# Antibody Fv replacements against an XRE-family transcriptional regulator

The target is an XRE-family transcriptional regulator from Hyphomicrobiales, or possibly one domain of it.

Target sequence: MFCTRMDILEQLAFNLRRIRVANGISQDELALMSNVERAYVGHIERGKKNPTVITLDKLATALNCHIADFFAEIEEESENPTLPRGRKGNGEKGLR

Starting Fv: VH: EVQLVESGAEVKKPGSSVKVSCKASGYTFNKYRIHWVRQAPGQGLEWMGGITPEFDKTRYAQKFQGRVTITADESTSTAYMELSSLRSEDTAVYYCARGLPLIQTTMAVWGQGTTVTVSS VL: QSALTQPASVSGSLGQSVTISCTGTSSDVGYGEFVSWYQQHPGKAPNLMIYENKRASGVSNRFSGSKSGNTASLTISGLQAEDEADYYCSSLDDYFLVVFGGGTKLTVL

Backbone model:
């Protein structure tokens, strides 16, 4: 019936990266804008951290989105092509 | 309804500056990025820069770095683009545009455009 | 400025389909991943058609976006006279700055 659900930390990592890159900002820029430690954003996007709700709220505020957007289901409909999961093309290449 | 209304057409001499305004309405102004895009006659779209008003964070295309200044006034819900040291090649229509929620680099709502003519 | 390559023009007959390509030069960000498509009629502001391969609100299902490798495509099926316009793709460069393709003039024959 359903697609295999990602682990919750993997789901967070995927959606955070997607929304951040769609906003055109680097991990370092997001950390500065959200007042979160620079390395922490990277750890979250690699699925290595279980952040607090307060940390998620800081990130959501900086990205002008809701915390719920970080837990949106990853949909891959056969008729609606999307990019593969784990997109890594958004590293620290932008202006700091 | 979301609207962006730009200031009127301008005629300028080379070497001077122009400042175009973009009055926003129908949404929470400081939460959305405002982009500036220009189009010279018969040419394509060219992104100049943008501002995220909540954070007073600006980004500029390298071509315009040092000549363009983008600002926002939250109290009047108005964004501004000032282009200095004008040349004839700066003759164009200048658009402001608002980002999409979740994808602020995508421009969903556009102003009507401001024609700037630079001639001697 | 532009790292996005589009054909200068394409044409198609009424009722047929056409595809407009947009090829990026960066593998890390942009092309194909976060490509948006804009339609512009003469004298008018651009209008958002496609973002992340989804149709913008109110856009006909005749318009669809797709990607393969470093190339994004806008496909317009069932061509109508009103589809005659300029089409621009947009994405991000390696510095997360917005870039536009050079634009494609669509002529409906």
């Amino acid at each position: 019936m359903f697609c295999t659900r990602m682990d919750i930390l993997e789901q967070l990592a995927f959606n955070l990266r997607r929304i951040r890159v769609a906003n055109g900002i680097s991990q370092d820029e997001l950390a500065l804008m959200s007042n979160v430690e620079r390395a922490y954003v990277g750890h979250i996007e690699r699925g290595k951290k279980n952040p607090t709700v307060i940390t998620l709220d800081k990130l959501a505020t900086a990205l002008n989105c809701h915390i719920a957007d970080f837990f949106a289901e990853i949909e891959e409909e056969s008729e609606n092509p999307t990019l593969p999961r784990g997109r890594k093309g958004n590293g620290e290449k932008g202006l700091r | 309804e979301v609207q962006l209304v730009e200031s009127g057409a301008e005629v300028k001499k080379p070497g001077s500056s122009v400042k175009v305004s973009c009055k926003a309405s129908g949404y929470t102004f400081n939460k959305y990025r405002i982009h500036w895009v220009r189009q010279a006659p018969g040419q394509g779209l060219e992104w100049m820069g943008g501002i995220t008003p909540e954070f007073d964070k600006t980004r500029y295309a390298q071509k315009f770095q040092g000549r363009v200044t983008i600002t926002a006034d939250e109290s009047t819900s108005t964004a501004y683009m000032e282009l200095s040291s004008l040349r004839s090649e700066d003759t164009a229509v200048y658009y402001c545009a608002r980002g999409l929620p979740l994808i602020q680099t995508t421009m969903a709502v556009w102003g009507q455009g401001t024609t700037v003519t630079v001639s001697s | 400025q532009s790292a996005l390559t589009q054909p200068a023009s394409v044409s198609g007959s009424l009722g047929q389909s056409v595809t407009i390509s947009c090829t990026g030069t960066s593998s890390d960000v942009g092309y194909g991943e976060f490509v948006s498509w804009y339609q512009q009629h003469p004298g008018k502001a651009p209008n958002l058609m496609i973002y992340e391969n989804k149709r913008a609100s109110g856009v006909s299902n005749r318009f669809s976006g797709s990607k393969s490798g470093n190339t994004a495509s806008l496909t317009i099926s069932g061509l109508q006279a009103e589809d005659e316009a300029d089409y621009y793709c947009s994405s991000l460069d390696d510095y997360f700055l917005v870039v536009f393709g050079g634009g494609t003039k669509l002529t409906v024959l």

The site centers on a helix end and the adjoining loop, from Arg18 to Ser26, flanked by Glu29, Met33, Asn64 and Cys65. Binder residues carry H: for the heavy chain or L: for the light chain, and target residues have no prefix. Numbering is sequential along each chain. All structures and changes in binding come from computational predictions, not measurements.

In the starting design, which is the first lead, CDR-H3 lies against Ala22 and Asn23. CDR-H2 faces Glu29 and Met33, and the light chain covers Val21 and the loop.

## Round 1: H:L102G, L:E33R, L:D94E

Together, H:L102G, L:E33R and L:D94E are predicted to be harmless but bring no gain, so the current lead stays. Glycine gives up the packing of H:Leu102 against Ile19, Cys65 and Asp69, while adding a backbone hydrogen bond to Asn64 that may compensate. L:Arg33 only grazes Val21, and L:Glu94 has no steady partner. The pose shifts, and some packing on Val21 and Asn64 is lost.

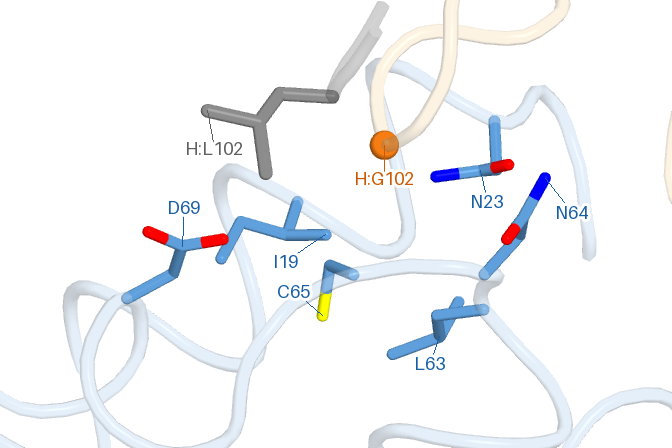
H:L102G is shown with the old side chain in gray, the new residue in orange, and target residues including Ile19, Asn64 and Cys65 in blue. Here and below, any dashes link polar atoms that lie close in one sampled model; the description keeps to bonds found in a majority of the models.

## Round 2: H:T105L, L:D28Y

The pair H:T105L and L:D28Y is predicted to be harmful and is dropped. The hydroxyl of H:Thr105 hydrogen-bonds to the Ala22 backbone, which the larger leucine side chain cannot do. L:Asp28 has no lasting target contact. The variant cannot be placed confidently, so crowding at the helix end is only a possible cause.

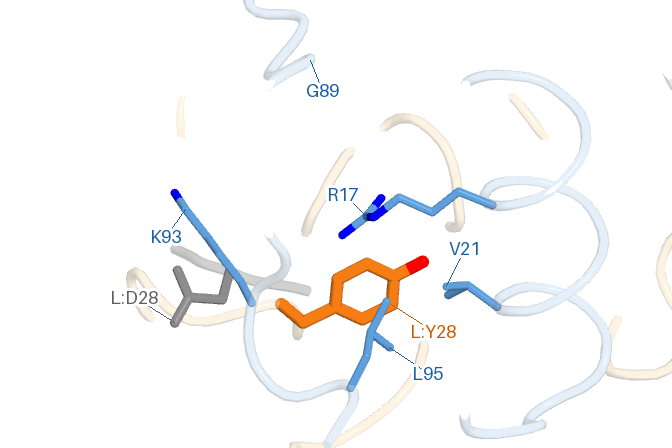
L:D28Y is shown with target Arg17, Val21 and Lys93.

## Round 3: H:I103L, L:L92Y, L:F96L

Combining H:I103L, L:L92Y and L:F96L is predicted to be harmful. In the current lead, which stands, H:Ile103 rests on Ala22, L:Leu92 on Val21, and L:Phe96 on the Gly24–Ser26 loop. Tyrosine may be too bulky beside Val21, but there is no reliable pose to check this against.

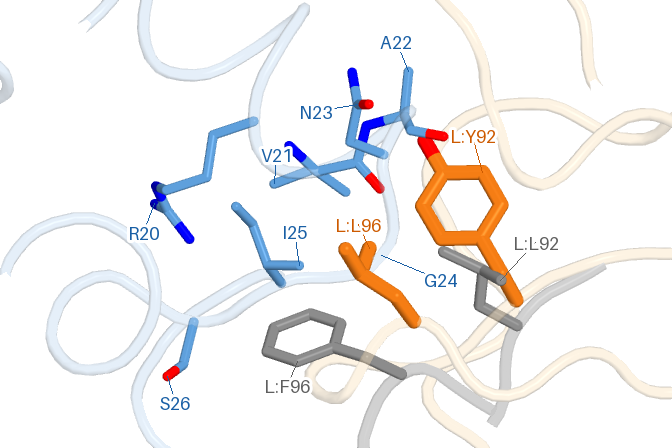
L:F96L and L:L92Y are laid onto the earlier pose, beside target Val21 and Gly24–Ser26.

## Round 4: H:F55L, L:F34L, L:L92Y

H:F55L, L:F34L and L:L92Y are predicted to be harmful as a set and are not kept. Leucines replace the rings of H:Phe55, on Met33, and L:Phe34, on Arg18, Val21 and Ala22. The new pose is uncertain. L:L92Y is shared with round 3, which makes it a suspect, though losing the L:Phe34 ring could matter as much.

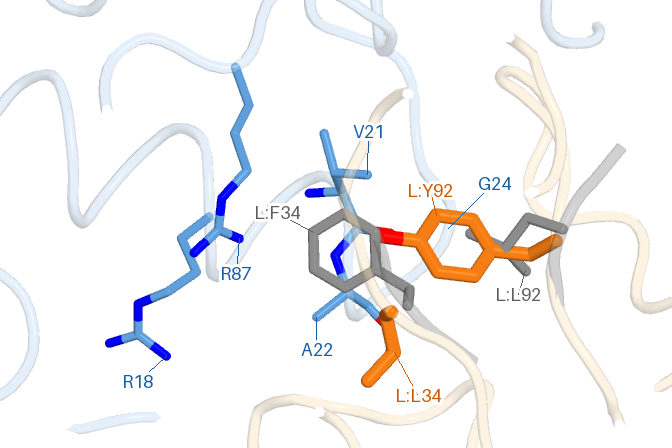
L:F34L and L:L92Y are overlaid on the earlier pose with target Arg18, Val21 and Ala22.

## Round 5: H:F55R, L:Y95F, L:F96N

The prediction for H:F55R, L:Y95F and L:F96N is a harmful change, leaving the current lead in place. Arginine and asparagine bring polar groups to where phenylalanines pack against Met33 and Ile25, plausibly a poor match for these nonpolar side chains. L:Tyr95 has no steady contact to lose. No dependable pose emerges.

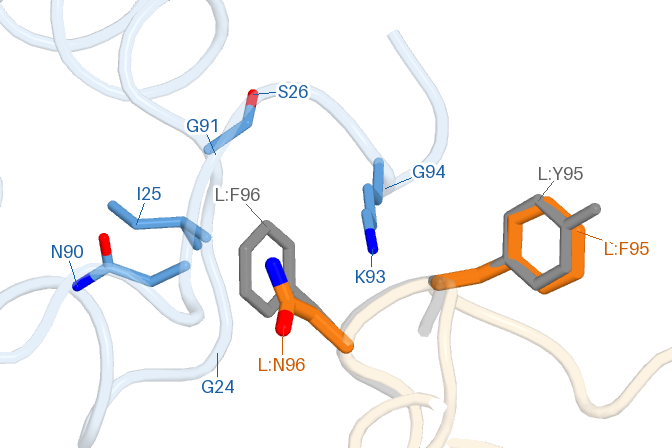
L:F96N and L:Y95F appear on the earlier pose with target Gly24–Ser26 and Gly94.

## Round 6: H:F55T, L:D28S, L:F96M

H:F55T with L:D28S and L:F96M is predicted to be harmful and is set aside. The same rings are removed, now for a small threonine and a flexible methionine, while L:Asp28 lies outside the steady interface. Weakening both patches at once may be the cost, although the variant's placement is unresolved.

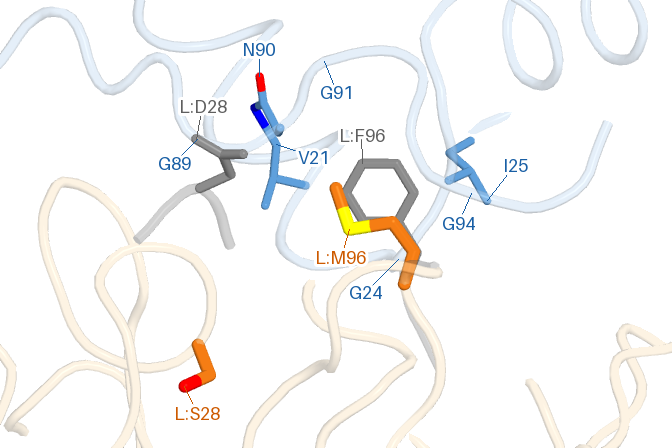
L:F96M and L:D28S are superimposed on the earlier pose with target Val21, Gly24 and Ile25.

## Round 7: L:F34Q, L:Y95A

Making L:F34Q and L:Y95A is predicted to be harmful, so neither carries forward. Only L:Phe34 has steady contacts beforehand, and polar glutamine probably covers Val21 and Ala22 less well. Without a trustworthy pose, an effect of alanine on the shape of CDR-L3 also remains possible.

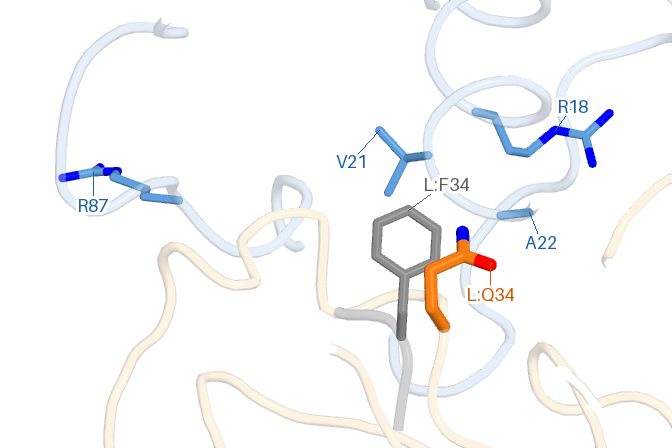
L:F34Q is shown with target Arg18, Val21 and Ala22.

## Round 8: H:F55G, L:Y95L

H:F55G plus L:Y95L is predicted to be harmless, roughly matching the current lead without displacing it. Glycine loses the Met33 packing, and L:Leu95, like the tyrosine, finds no regular partner. In the shifted pose, the salt bridge from H:Lys57 to Glu29 disappears, while H:Gln104 gains a backbone hydrogen bond to Ala22. The H:Phe55 ring thus seems dispensable here, which cautions against blaming its loss alone for rounds 4 to 6.

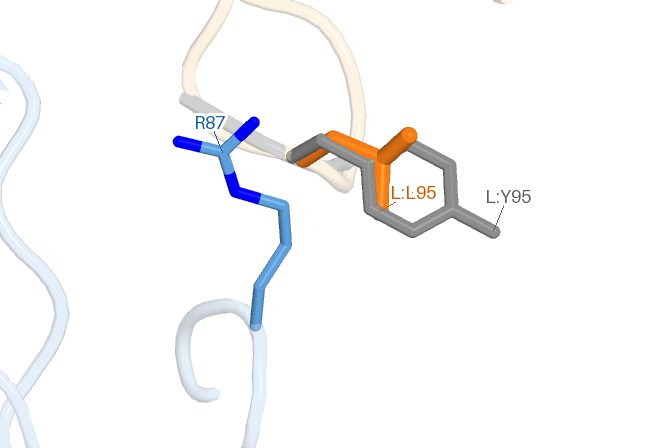
L:Y95L is shown with target Arg87, the old binder laid onto the new pose.

## Round 9: H:T52I, L:N53K

H:T52I and L:N53K are predicted to be strongly helpful, and the variant becomes the current lead. Neither original residue touches the target steadily. H:Ile52 now brushes nonpolar Ile25 and Met33, and L:Lys53 just reaches acidic Glu77. The pose moves, and L:Phe96 adds packing on Gly86. Both replacements suit their surroundings chemically, but such light contacts do not fully explain so large a gain, and neither can be credited alone.

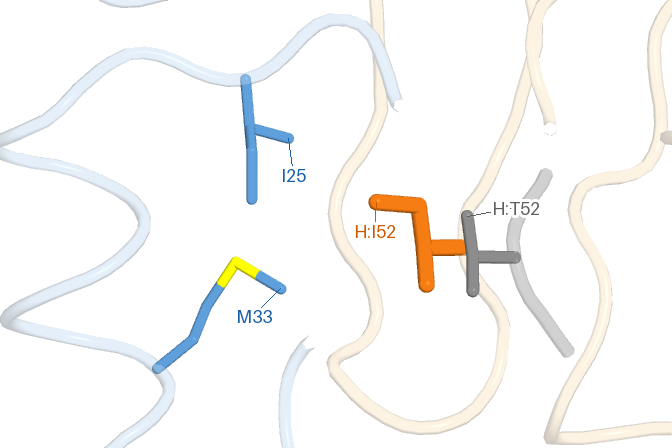
H:T52I is shown with target Ile25 and Met33.

## Round 10: H:I103N, H:T105V, L:F96L

The set H:I103N, H:T105V and L:F96L is predicted to be helpful and carries forward. H:Asn103 still rests against Ala22. H:Val105 trades the hydroxyl's hydrogen bond for packing on Ala22 and keeps its backbone bond. L:Leu96 holds Gly24 and Ile25 and meets Leu95, covering less than the ring does. Elsewhere, H:Leu102 loses its hydrogen bond to Asn23. These contacts give no clear reason for the gain, but L:F96L, also part of round 3, is evidently tolerated here.

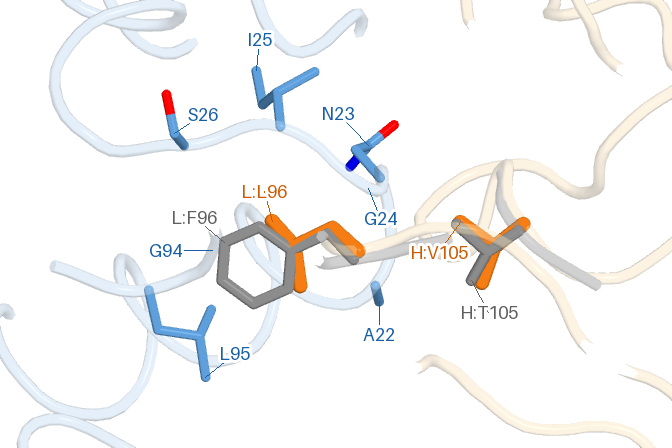
L:F96L and H:T105V are shown along target Ala22–Ser26.

## Round 11: H:K57L, H:N103Y, H:V105I

Introducing H:K57L, H:N103Y and H:V105I is predicted to be harmless, and the current lead is unchanged. H:Leu57 forfeits the Glu29 salt bridge but packs against Ile25 as well as Glu29, perhaps an even trade. As the pose shifts, H:Tyr103 merely skims Ala22 and Asn23, while H:Ile105 preserves the contacts of valine.

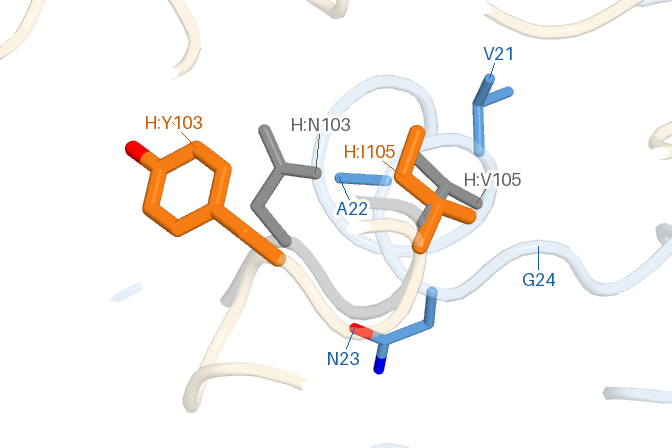
H:V105I and H:N103Y are shown with target Val21–Gly24.

## Round 12: H:Y32F, H:V105T, L:Y95N

Jointly, H:Y32F, H:V105T and L:Y95N are predicted to be helpful, and all enter the current lead. Returning to threonine restores the side-chain hydrogen bond to the Ala22 backbone. The pose adjusts, and the backbones of H:Asn103 and H:Gln104 gain hydrogen bonds to Asn23. H:Phe32 stays at the edge of Asn64, and L:Asn95 lightly touches Arg96. The richer bonding around the helix end is a plausible cause, though no replacement is tested alone.

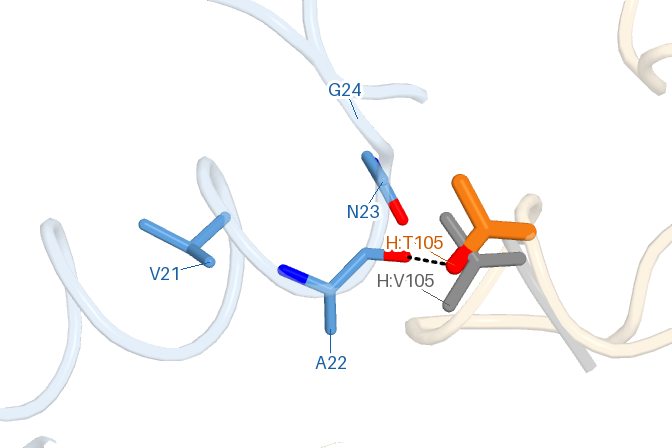
H:V105T is shown with target Ala22, Asn23 and their neighbors.

## Round 13: H:F32V, L:K53R

Pairing H:F32V with L:K53R is predicted to be harmful, and the current lead holds. In that lead, L:Lys53 forms a salt bridge with Glu77, whereas arginine only grazes Glu77 and Ser78 despite having the same charge. H:Val32 keeps a marginal contact with Asn64, but the pose shifts and H:Phe55 leaves Ala62. Either loss could contribute.

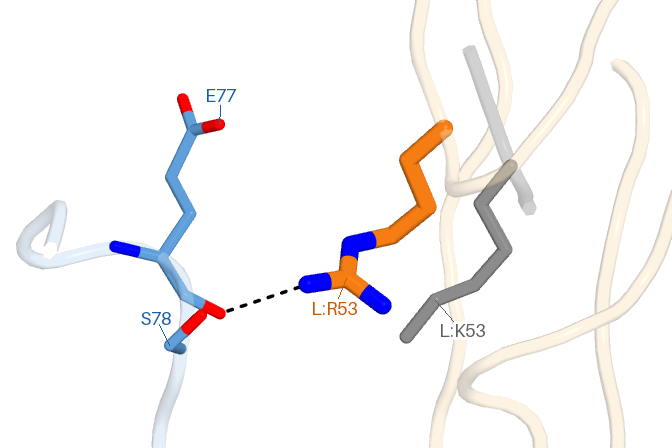
L:K53R is shown with target Glu77 and Ser78.

## Round 14: H:F55Y, L:S26Y, L:N95S

H:F55Y, L:S26Y and L:N95S are predicted to be harmless, with no advantage to carry forward. The pose moves, and H:Tyr55 keeps Met33 but not Ala62. L:Tyr26 makes no steady contact, and L:Ser95 swaps a faint touch on Arg96 for one on Gly94. These changes appear peripheral, which fits the even outcome.

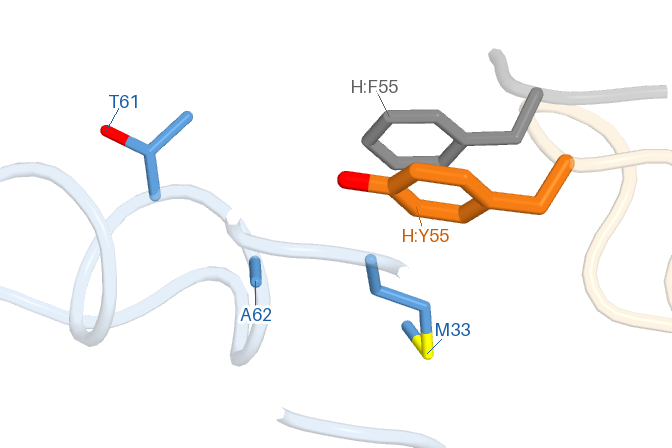
H:F55Y is shown with target Met33, Thr61 and Ala62.

## Round 15: H:R59Y, H:L102G, H:N103I

The combination of H:R59Y, H:L102G and H:N103I is predicted to be harmful and is discarded. H:Tyr59 hydrogen-bonds to Glu29 and packs against it, but lacks arginine's salt bridge and its bond to the Gly24 backbone. In the altered pose, H:Ile103 loses the backbone bond to Asn23 and scarcely reaches Ala22. H:Gly102 again exchanges packing for backbone bonding. Because that glycine is tolerated in round 1, the other replacements are likelier causes, although the background differs.

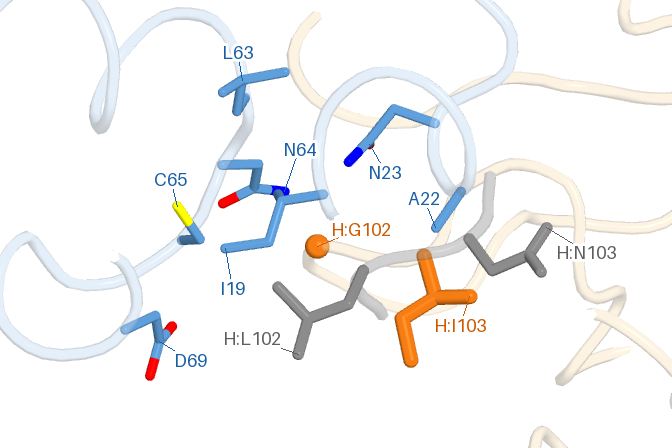
H:L102G and H:N103I are shown with target Ile19, Ala22, Asn23 and Asn64.

## Round 16: H:R33E, H:Q104L

H:R33E together with H:Q104L is predicted to be severely harmful, and the current lead remains. H:Arg33 donates a hydrogen bond to the Asn23 backbone, a role glutamate cannot fill. H:Gln104 packs against Asn23 and bonds through its backbone to Ala22 and Asn23. Leucine could in principle keep those backbone bonds, so the charge reversal is the stronger suspect, but the variant yields no credible pose to confirm it.

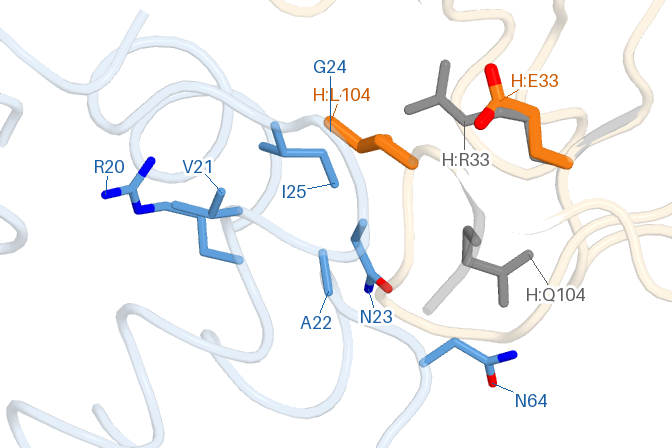
H:Q104L and H:R33E are laid onto the earlier pose with target Ala22, Asn23 and Asn64.

## The highest-ranked design

The round 12 variant ranks best, with predicted binding far better than that of the start. It carries H:Y32F, H:T52I, H:I103N, L:N53K, L:Y95N and L:F96L, and its interface is modelled with confidence.

Final Fv: VH: EVQLVESGAEVKKPGSSVKVSCKASGYTFNKFRIHWVRQAPGQGLEWMGGIIPEFDKTRYAQKFQGRVTITADESTSTAYMELSSLRSEDTAVYYCARGLPLNQTTMAVWGQGTTVTVSS VL: QSALTQPASVSGSLGQSVTISCTGTSSDVGYGEFVSWYQQHPGKAPNLMIYEKKRASGVSNRFSGSKSGNTASLTISGLQAEDEADYYCSSLDDNLLVVFGGGTKLTVL

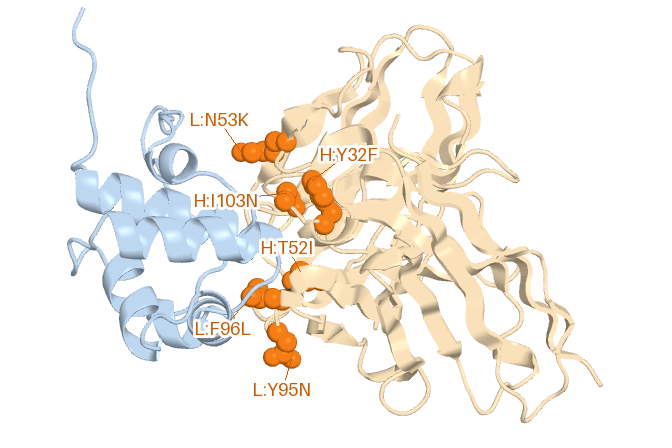
The whole final complex shows the target in pale blue, the binder in pale orange, and side chains that differ from the start as orange spheres.

## What this target wants from a binder

The predictions favor hydrogen bonds around Ala22 and Asn23, supplied by H:Arg33 and the backbone from H:Asn103 to H:Thr105. Threonine suits H:105 by adding a bond of its own, and the similarly β-branched valine and isoleucine appear tolerated.

Around that center, they favor H:Arg59 against Glu29, and the pairing of nonpolar H:Ile52 near Ile25 and Met33 with L:Lys53 near Glu77. They also favor nonpolar cover, with L:Phe34 and L:Leu92 over Val21 and leucine or phenylalanine at L:96 over the Gly24 loop. H:55, H:57, H:102 and L:95 accept quite different side chains in some combinations.

The predictions argue against an acidic residue at H:33, leucine at H:104 or H:105, tyrosine at H:59 or L:92, arginine at L:53, asparagine or methionine at L:96, and removing the ring at H:32 or L:34. Each of these occurs only alongside other replacements, so each is a caution rather than an isolated cause.